# Varying an antibody against a lipoyl-binding domain-containing protein

The target is a lipoyl-binding domain-containing protein: MTVKYHVNGLWIEKKDDQIIIGLSEKGQDDAGDIMFANLMIDSDYLEAGDTLIGVEGAKAVTDFTTPFAGNVLAIHEAIEEDFDLLNSTDRADNWIVKLRPKDTSLFSQLLDKPFPSEDSVG

The starting antibody Fv, numbered sequentially along each chain: VH: EVQLVQSGAEVKKPGASVKVSCKASGYTFTSSFIHWVRQAPGQGLEWIGGILPGTGKTVYRRKFQGRVTMTADTSTSTVYMELSSLRSEDTAVYYCARSDRLTGGLVWGQGTLVTVSS VL: DVQVTQSPSSLSASVGDRVTITCRSSQSLTGILGNNRFSWYLHKPGKAPQLLIYEVSNRASGVPDRFSGSGSGTDFTLTISSLQPEDFATYYCMQSFGGQKTFGQGTKVEIK

Predicted complex (target, then binder):
């Protein structure tokens, strides 16, 4: 299994020379039931820290940023039409972007579980 | 260039089914919804439903649930709409349309006339 | 279920007239991020509908400046500031939400 988790509420899947980034269970829990979303990917290249998507959920309005820099290969455009895709537990529904990353060294530092331990909050 | 090319006109009898195809090109087929909209003679535009080809997820207008089935074939970049138990009021021009991410608006195919007559 | 009511159902006008068409959505669908997938279309017999206005007020590429959209909450307006011969057509608003599309009933703009 090549799926790992970022503490900001994203899952990351590494496959060949690509990564896929989507909304993790933690990201969904932080936002609450999502009612609106706005994809904020306006370039074919992203820097680490660039905003991928802003969501309005029952608990919060949340921006999710990419931990990886890279070339944008695909954007899940359907999200802006059907926000309920982001509430799904299926990664085929809740993915946001596919990248060819500049550097994948951060991947080994990601979490194996969607929620960080209480000791890592900090 | 984005293109949606639909299958040709159909003549059907009441009680039959019709299957209209829509071949897409010029964009990422699996990442955007394709919608079906019809216009009966003298009537307005009526949304039937939509499909996300990457997952096969469908959303149908309640009026058509039970009579409409939408499918996608990613190997040919083609979506299909099948409408069953046809009635004369199903006579219409049927359009497929792609949602555009930036506008939220629709980019339309050329339309397919379906005539239901005894 | 979102419902959209469009008025008038038809109108007669002369070239050069200012034309106003309204739509009302049964519920407000503007998120706190400001997004609302509300659009206007022009439709002529024998042709596919043409997008005029998206996201309430933005003109689509190639649409003349005489077309403008406005609105907030549940009330939306398409304005044609000076009607031209090619503008005699049927106009539709559309609300997109939750993967669903809801068209208004249409407004037929006819030559006086």
């Amino acid at each position: 299994m090549t799926v790992k988790y970022h503490v900001n509420g994203l899952w990351i899947e590494k496959k060949d020379d690509q990564i896929i980034i989507g909304l993790s269970e933690k990201g969904q829990d932080d936002a609450g039931d999502i009612m609106f979303a706005n994809l904020m990917i306006d370039s074919d290249y992203l820097e680490a820290g660039d905003t991928l998507i802003g969501v309005e959920g029952a608990k919060a309005v949340t921006d999710f940023t990419t931990p990886f820099a890279g070339n944008v290969l695909a954007i899940h455009e359907a999200i802006e039409e059907d926000f309920d895709l982001l509430n799904s537990t299926d990664r085929a529904d809740n993915w946001i972007v596919k990248l060819r990353p500049k550097d994948t060294s951060l991947f080994s530092q990601l979490l194996d579980k969607p929620f960080p331990s209480e000791d890592s909050v900090g | 260039e984005v293109q949606l090319v639909q299958s040709g006109a159909e003549v059907k009898k009441p009680g039959a089914s019709v299957k209209v195809s829509c071949k897409a090109s010029g964009y990422t087929f699996t990442s955007s919804f394709i919608h079906w909209v019809r216009q009966a003679p003298g009537q307005g535009l009526e949304w039937i439903g939509g499909i996300l080809p990457g997952t096969g997820k469908t959303v149908y207008r309640r009026k058509f649930q039970g009579r409409v089935t939408m499918t996608a074939d990613t190997s040919t970049s083609t979506v299909y709409m099948e409408l069953s138990s046809l009635r004369s009021e199903d006579t219409a021009v049927y359009y497929c349309a792609r949602s555009d991410r930036l506008t939220g608006g629709l980019v339309w195919g050329q339309g397919t006339l379906v005539t239901v007559s005894s | 279920d979102v419902q959209v009511t469009q008025s008038p159902s038809s109108l007669s006008a002369s070239v050069g007239d200012r034309v106003t068409i309204t739509c009302r959505s049964s519920q407000s669908l503007t998120g706190i991020l400001g997004n609302n997938r509300f659009s206007w279309y022009l439709h002529k017999p024998g042709k596919a509908p043409q997008l005029l206005i998206y996201e309430v007020s933005n003109r689509a590429s190639g649409v003349p400046d005489r077309f403008s959209g406005s609105g907030s909450g549940t009330d939306f307006t398409l304005t044609i500031s000076s009607l031209q011969p090619e503008d005699f057509a049927t106009y539709y608003c559309m609300q997109s939400f939750g993967g669903q599309k809801t068209f208004g009933q249409g407004t037929k703009v006819e030559i006086k």

All structures and effects on binding here are computed, not measured.

## Heavy-chain threonine 28 to tyrosine, light-chain glycine 99 to leucine

Heavy-chain Thr28 has no lasting target contact, while light-chain Gly99 shares a backbone hydrogen bond with target Glu81. What happens when both grow?

The variant scores above the start and becomes the running best. Tyr28 rests against target Ala74 and Trp95, and Leu99 keeps the backbone bond while covering target Glu81 and Asp82. Added buried surface probably helps, though either mutation could be responsible.

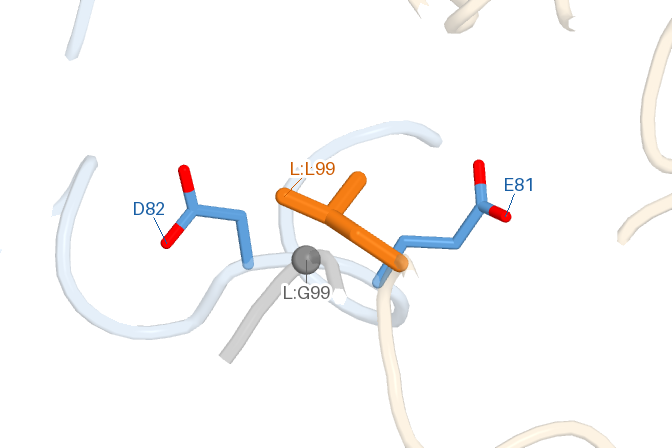
Light-chain glycine 99 (gray) to leucine (orange), with target Glu81 and Asp82 in blue. In every panel, a dashed line is a polar contact in that particular model; some don't hold up in repeat predictions, and the text doesn't count them.

## Heavy-chain serine 31 to phenylalanine, light-chain asparagine 35 to tryptophan

Heavy-chain Ser31 touches target Trp95 and makes backbone hydrogen bonds with Glu77 and Ala78. Light-chain Asn35 grazes target Glu80, Glu81 and Phe83. How do two aromatic replacements fare?

They score about level with the running best and are not kept. Phe31 adds target Ala74 and His76, and Trp35 meets target Phe36 and Asn38. The antibody shifts, however, and losses at target Leu39, Leu85 and Ala92 may cancel the gains.

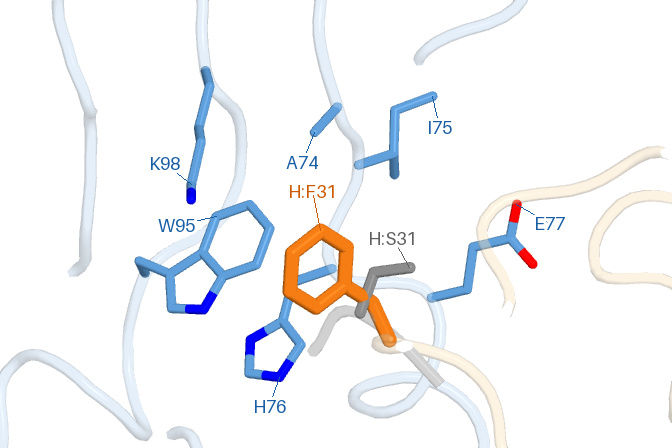
Heavy-chain serine 31 to phenylalanine, near target Ala74, His76 and Trp95.

## Heavy-chain threonine 30 to arginine, light-chain glycine 98 to leucine

Heavy-chain Thr30 only brushes target His76 and Trp95, as light-chain Gly98 does target Glu81. What do longer side chains do here?

This pair scores far below the running best and is dropped. No reliable binding arrangement emerges, so contacts cannot explain the fall. The light-chain loop may need glycine's small size or flexibility, but Arg30 could also be responsible.

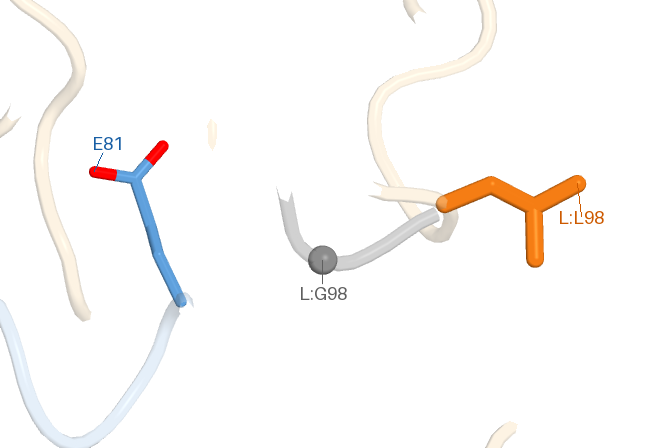
Light-chain glycine 98 to leucine, overlaid on the earlier pose beside target Glu81.

## Heavy-chain leucine 52 to asparagine and arginine 101 to leucine

Heavy-chain Leu52 lies against target Ala78 and Leu85. Heavy-chain Arg101 hydrogen-bonds to the target backbone at Leu39 and Ile41, touches Glu77 and forms a salt bridge with Glu80. What if the first turns polar and the second nonpolar?

The result scores far below the running best and is discarded, its placement uncertain. Leucine cannot reproduce arginine's polar bonds, and asparagine probably suits a nonpolar patch poorly, so both mutations may contribute.

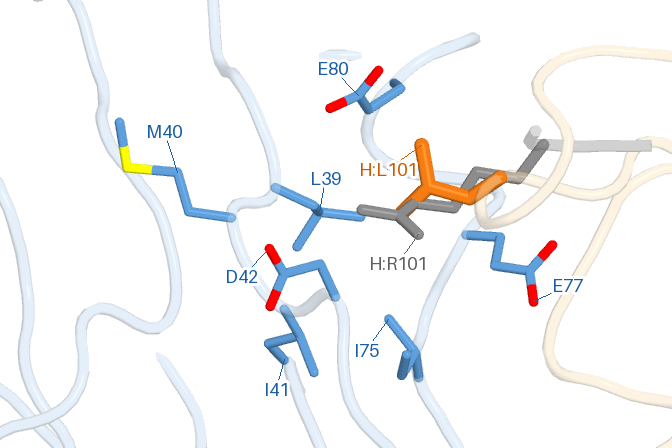
Heavy-chain arginine 101 to leucine, with target Leu39, Ile41, Glu77 and Glu80.

## Heavy-chain leucine 52 to isoleucine, light-chain glycine 98 to arginine

With heavy-chain Leu52 on target Ala78 and Leu85, and light-chain Gly98 just reaching target Glu81, what comes of moving a branch and adding a charge?

The variant scores below the running best, which stands. Arg98 forms a salt bridge with target Asp84, but the antibody shifts, Ile52 loses target Leu85, and heavy-chain Arg101 loses its bridge to target Glu80. The new charge pair apparently does not repay the disturbance.

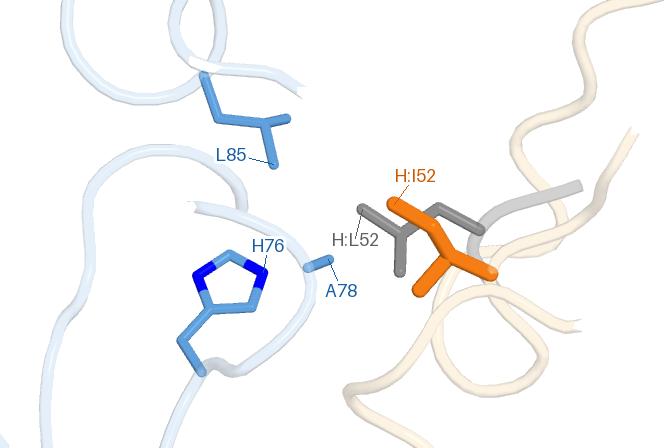
Heavy-chain leucine 52 to isoleucine, beside target Ala78 and Leu85.

## Heavy-chain leucine 52 to phenylalanine

This step changes only heavy-chain Leu52. How does an aromatic ring do in its place against target Ala78 and Leu85?

Phenylalanine scores far below the running best, so leucine stays. No dependable complex is predicted. Since both residues are hydrophobic, size or shape is the likely problem.

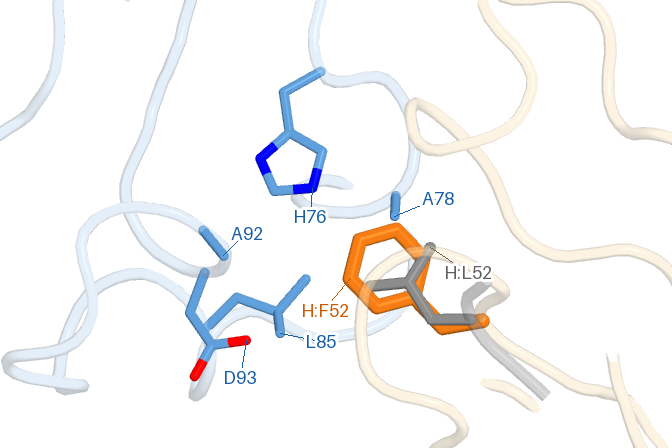
Heavy-chain leucine 52 to phenylalanine, among target Ala78, Leu85 and Ala92.

## Light-chain lysine 101 to tyrosine

Light-chain Lys101 forms a salt bridge with target Glu81. What does neutral tyrosine change?

It scores about the same as the running best, and lysine is retained. Tyr101 hydrogen-bonds to the same glutamate, suggesting that a donor can serve here without a charge.

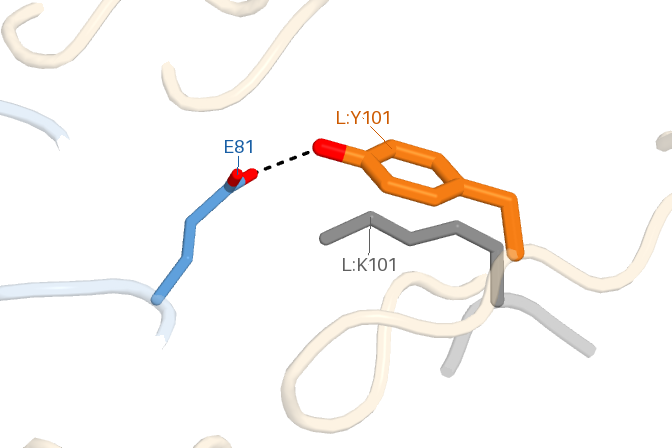
Light-chain lysine 101 to tyrosine, with target Glu81.

## Heavy-chain phenylalanine 33 to isoleucine and arginine 98 to asparagine

Heavy-chain Phe33 covers target Ala78, Glu81 and Asp82, while heavy-chain Arg98 pairs with target Glu77. How do smaller residues compare?

Together they score far below the running best and are set aside. The pose is too uncertain to interpret. Losing the broad ring, the salt bridge or both could explain the drop.

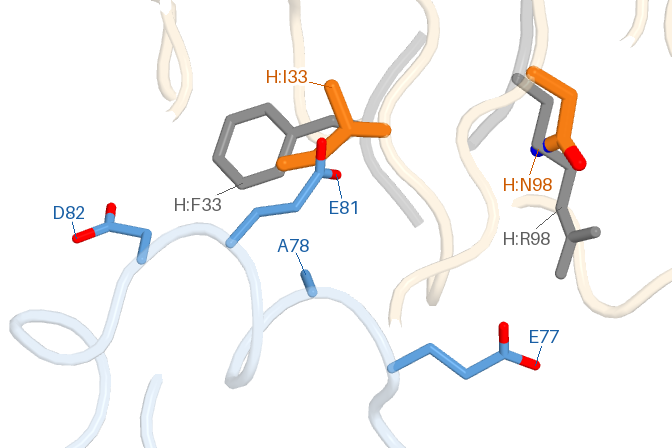
Heavy-chain phenylalanine 33 to isoleucine and arginine 98 to asparagine, overlaid on the earlier pose with target Glu77, Ala78, Glu81 and Asp82.

## Heavy-chain serine 99 to aspartate

Heavy-chain Ser99, in the CDR-H3 loop, hydrogen-bonds to target Glu81. What follows from placing aspartate there?

The mutation scores far below the running best and is rejected. There is no trustworthy pose, but an acid replacing a hydrogen-bond donor would probably repel the target's glutamates.

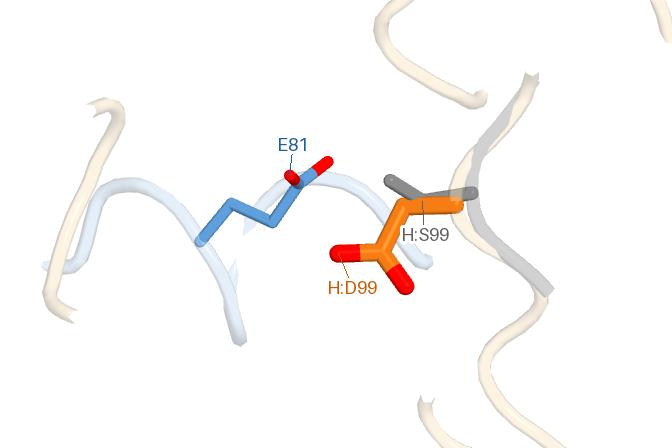
Heavy-chain serine 99 to aspartate, beside target Glu81.

## Heavy-chain serine 99 to arginine

What if the same serine, bonded to target Glu81, becomes arginine?

Scoring above the running best, this variant takes its place. Arg99 forms a salt bridge with target Glu80 and lies along Glu81. Heavy-chain Arg101 gives up its own bridge to target Glu80, while the CDR-H1 loop gains contacts with target Ile75 and His76. Alongside the aspartate result, this suggests that complementary charge matters here.

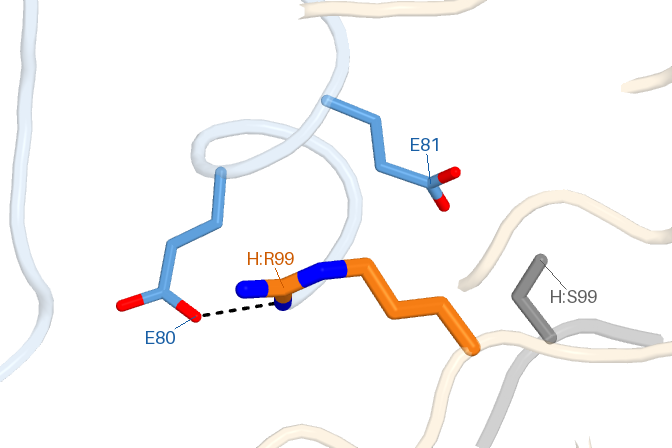
Heavy-chain serine 99 to arginine, with target Glu80 and Glu81.

## Heavy-chain tyrosine 28 to threonine, light-chain asparagine 35 to lysine

Heavy-chain Tyr28 now touches target Ala74, Ile75 and Glu77, while light-chain Asn35 has no consistent partner. What does restoring threonine and adding lysine do?

The pair scores roughly even with the running best and is not adopted. Thr28 loses the ring's contacts, and Lys35 merely skims target Asn38. This hints that light-chain Leu99 mattered more in the first step, unless lysine is masking a loss.

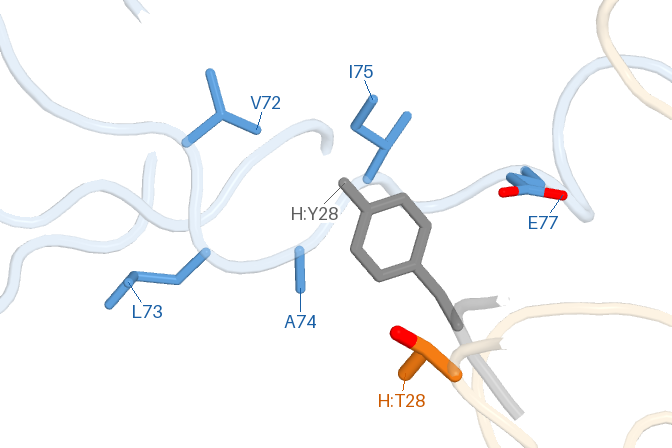
Heavy-chain tyrosine 28 to threonine, near target Ala74, Ile75 and Glu77.

## Heavy-chain serine 31 to phenylalanine and arginine 99 to asparagine

Heavy-chain Ser31 now bonds to the target backbone at Ile75, Glu77 and Ala78 and touches His76 and Trp95. Heavy-chain Arg99 engages target Glu80 and Glu81. How do a ring and an amide fare in their places?

They score below the running best and are left behind. Phe31 trades the bond to target Ile75 for contact with Ala74. Asn99 still touches target Glu81, but the salt bridges from heavy-chain positions 98 and 99 disappear. Since Phe31 appeared earlier in a pair that changed little, losing arginine is the likelier cause.

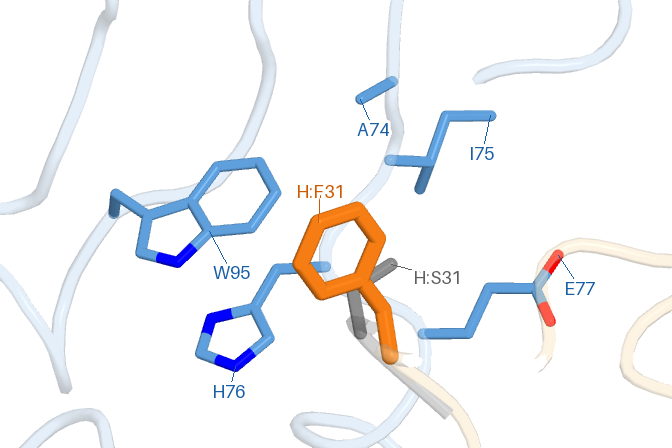
Heavy-chain serine 31 to phenylalanine, with target Ala74, Ile75 and Trp95.

## Heavy-chain phenylalanine 33 to tyrosine

Heavy-chain Phe33 sits against target Ala78, Glu81 and Asp82. Does one added hydroxyl make a difference?

Tyrosine scores above the running best and is carried forward. It stays against target Ala78 and Asp82 and adds a hydrogen bond to Asp82, while light-chain Asn35 gains contact with target Phe36. The benefit probably comes from giving the aspartate a donor while preserving the ring.

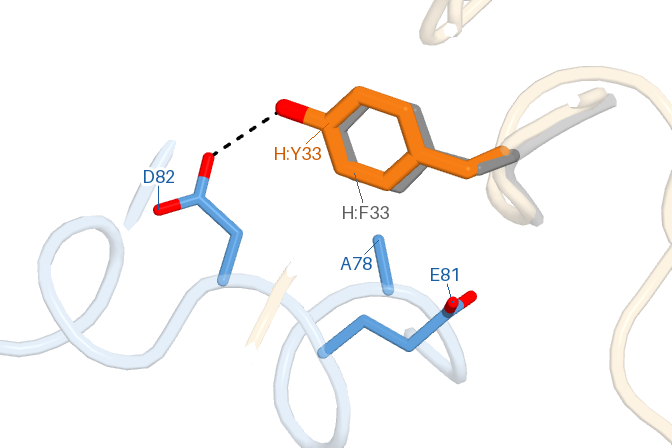
Heavy-chain phenylalanine 33 to tyrosine, beside target Ala78, Glu81 and Asp82.

## Heavy-chain serine 31 to asparagine

Heavy-chain Ser31 still meets target His76 and Trp95 and the backbone of Ile75, Glu77 and Ala78. How does a slightly larger polar residue compare?

Asparagine scores on a par with the running best, so serine remains. Contact with target His76 goes, but all three backbone partners are retained, which may explain the tolerance.

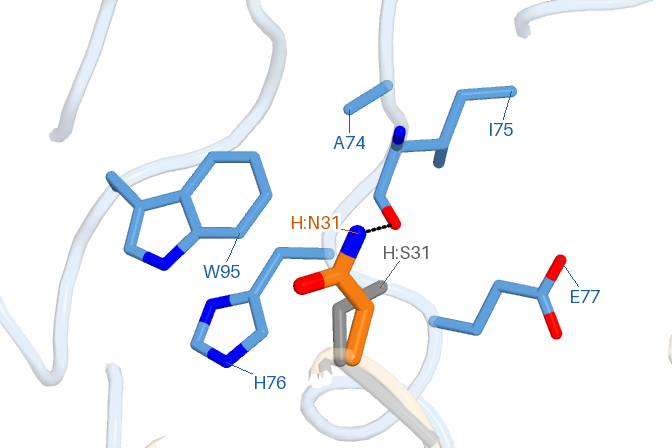
Heavy-chain serine 31 to asparagine, near target Ile75, Glu77 and Trp95.

## Light-chain arginine 37 to glutamine

Light-chain Arg37 leans on target Phe36 and hydrogen-bonds to the backbone of target Glu80. What happens with glutamine?

The variant scores much like the running best and is not taken up. Gln37 makes no persistent target contact, so arginine's interactions here seem to contribute little.

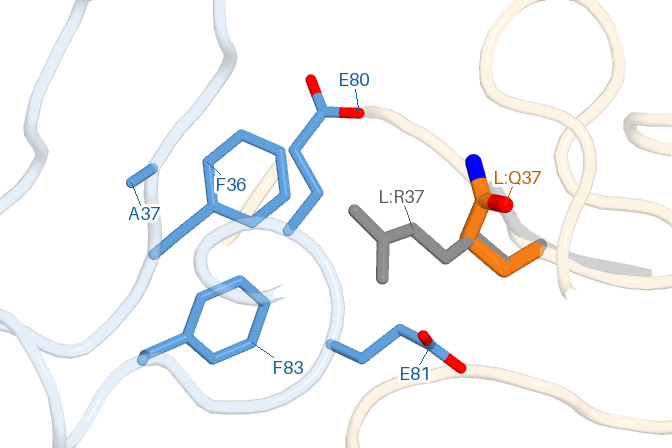
Light-chain arginine 37 to glutamine, with target Phe36 and Glu80.

## Heavy-chain serine 31 to glutamine, light-chain leucine 99 to asparagine

Heavy-chain Ser31 follows the target from Ile75 to Ala78, and light-chain Leu99 covers target Glu81 and Asp82. Where do two amides leave the design?

It scores below the running best, and neither mutation is kept. Gln31 gains a hydrogen bond to target Glu77 but loses the one to Ile75. Asn99 keeps its backbone bond yet no longer touches target Asp82. Either loss may matter, as may reduced light-chain contact with target Phe36.

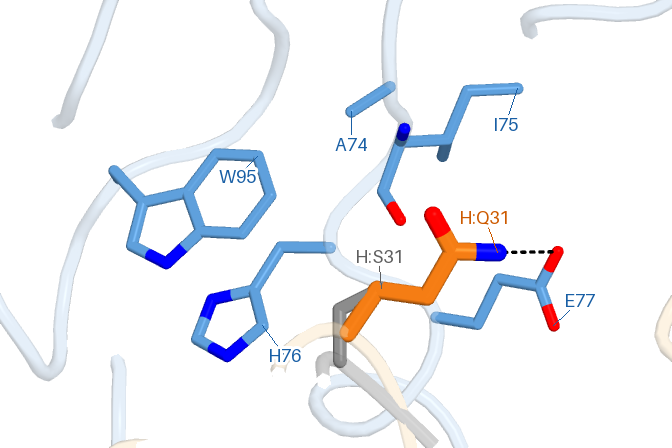
Heavy-chain serine 31 to glutamine, beside target Ile75, Glu77 and Trp95.

## The resulting design and what the target wants

The best design overall combines heavy-chain Tyr28, Tyr33 and Arg99 with light-chain Leu99. It scores far above the start, with a confidently predicted interface.

Its sequence: VH: EVQLVQSGAEVKKPGASVKVSCKASGYYFTSSYIHWVRQAPGQGLEWIGGILPGTGKTVYRRKFQGRVTMTADTSTSTVYMELSSLRSEDTAVYYCARRDRLTGGLVWGQGTLVTVSS VL: DVQVTQSPSSLSASVGDRVTITCRSSQSLTGILGNNRFSWYLHKPGKAPQLLIYEVSNRASGVPDRFSGSGSGTDFTLTISSLQPEDFATYYCMQSFGLQKTFGQGTKVEIK

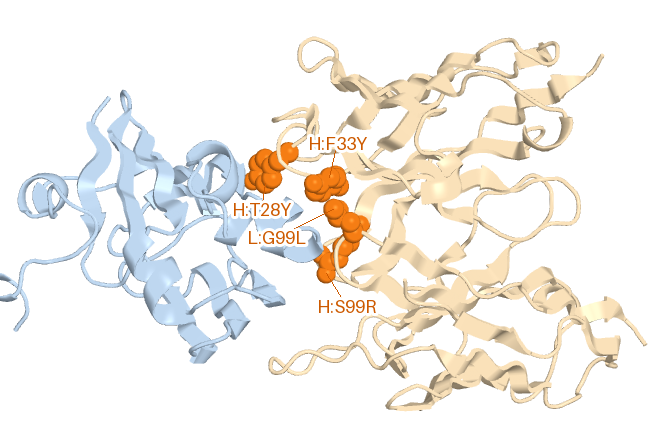
The final complex, with the target pale blue, the antibody pale orange and side chains that differ from the start as orange spheres.

The predictions favor positive charges and hydrogen-bond donors around the target's acidic, largely helical stretch from Glu77 to Asp82. Heavy-chain Arg98, Arg99 and Lys57 pair with target Glu77, Glu80 and Asp82, respectively. Heavy-chain Arg101 reaches target Asp42 and the backbone of Leu39 and Ile41. Target Glu81 is held by heavy-chain His35 and light-chain position 101, where lysine or tyrosine serves.

Around these charges, the predictions favor a close fit: tyrosine at heavy-chain 33, leucine at heavy-chain 52, and probably leucine at light-chain 99. Serine or asparagine at heavy-chain 31 preserves the bonds to the target backbone. Heavy-chain 28 and light-chain 35 and 37 appear more forgiving.

The clearest things to avoid are aspartate at heavy-chain 99 and a bulky ring at heavy-chain 52. Replacing the CDR-H3 arginines or enlarging light-chain Gly98 also looks unfavorable for predicted binding, though that evidence comes from paired mutations.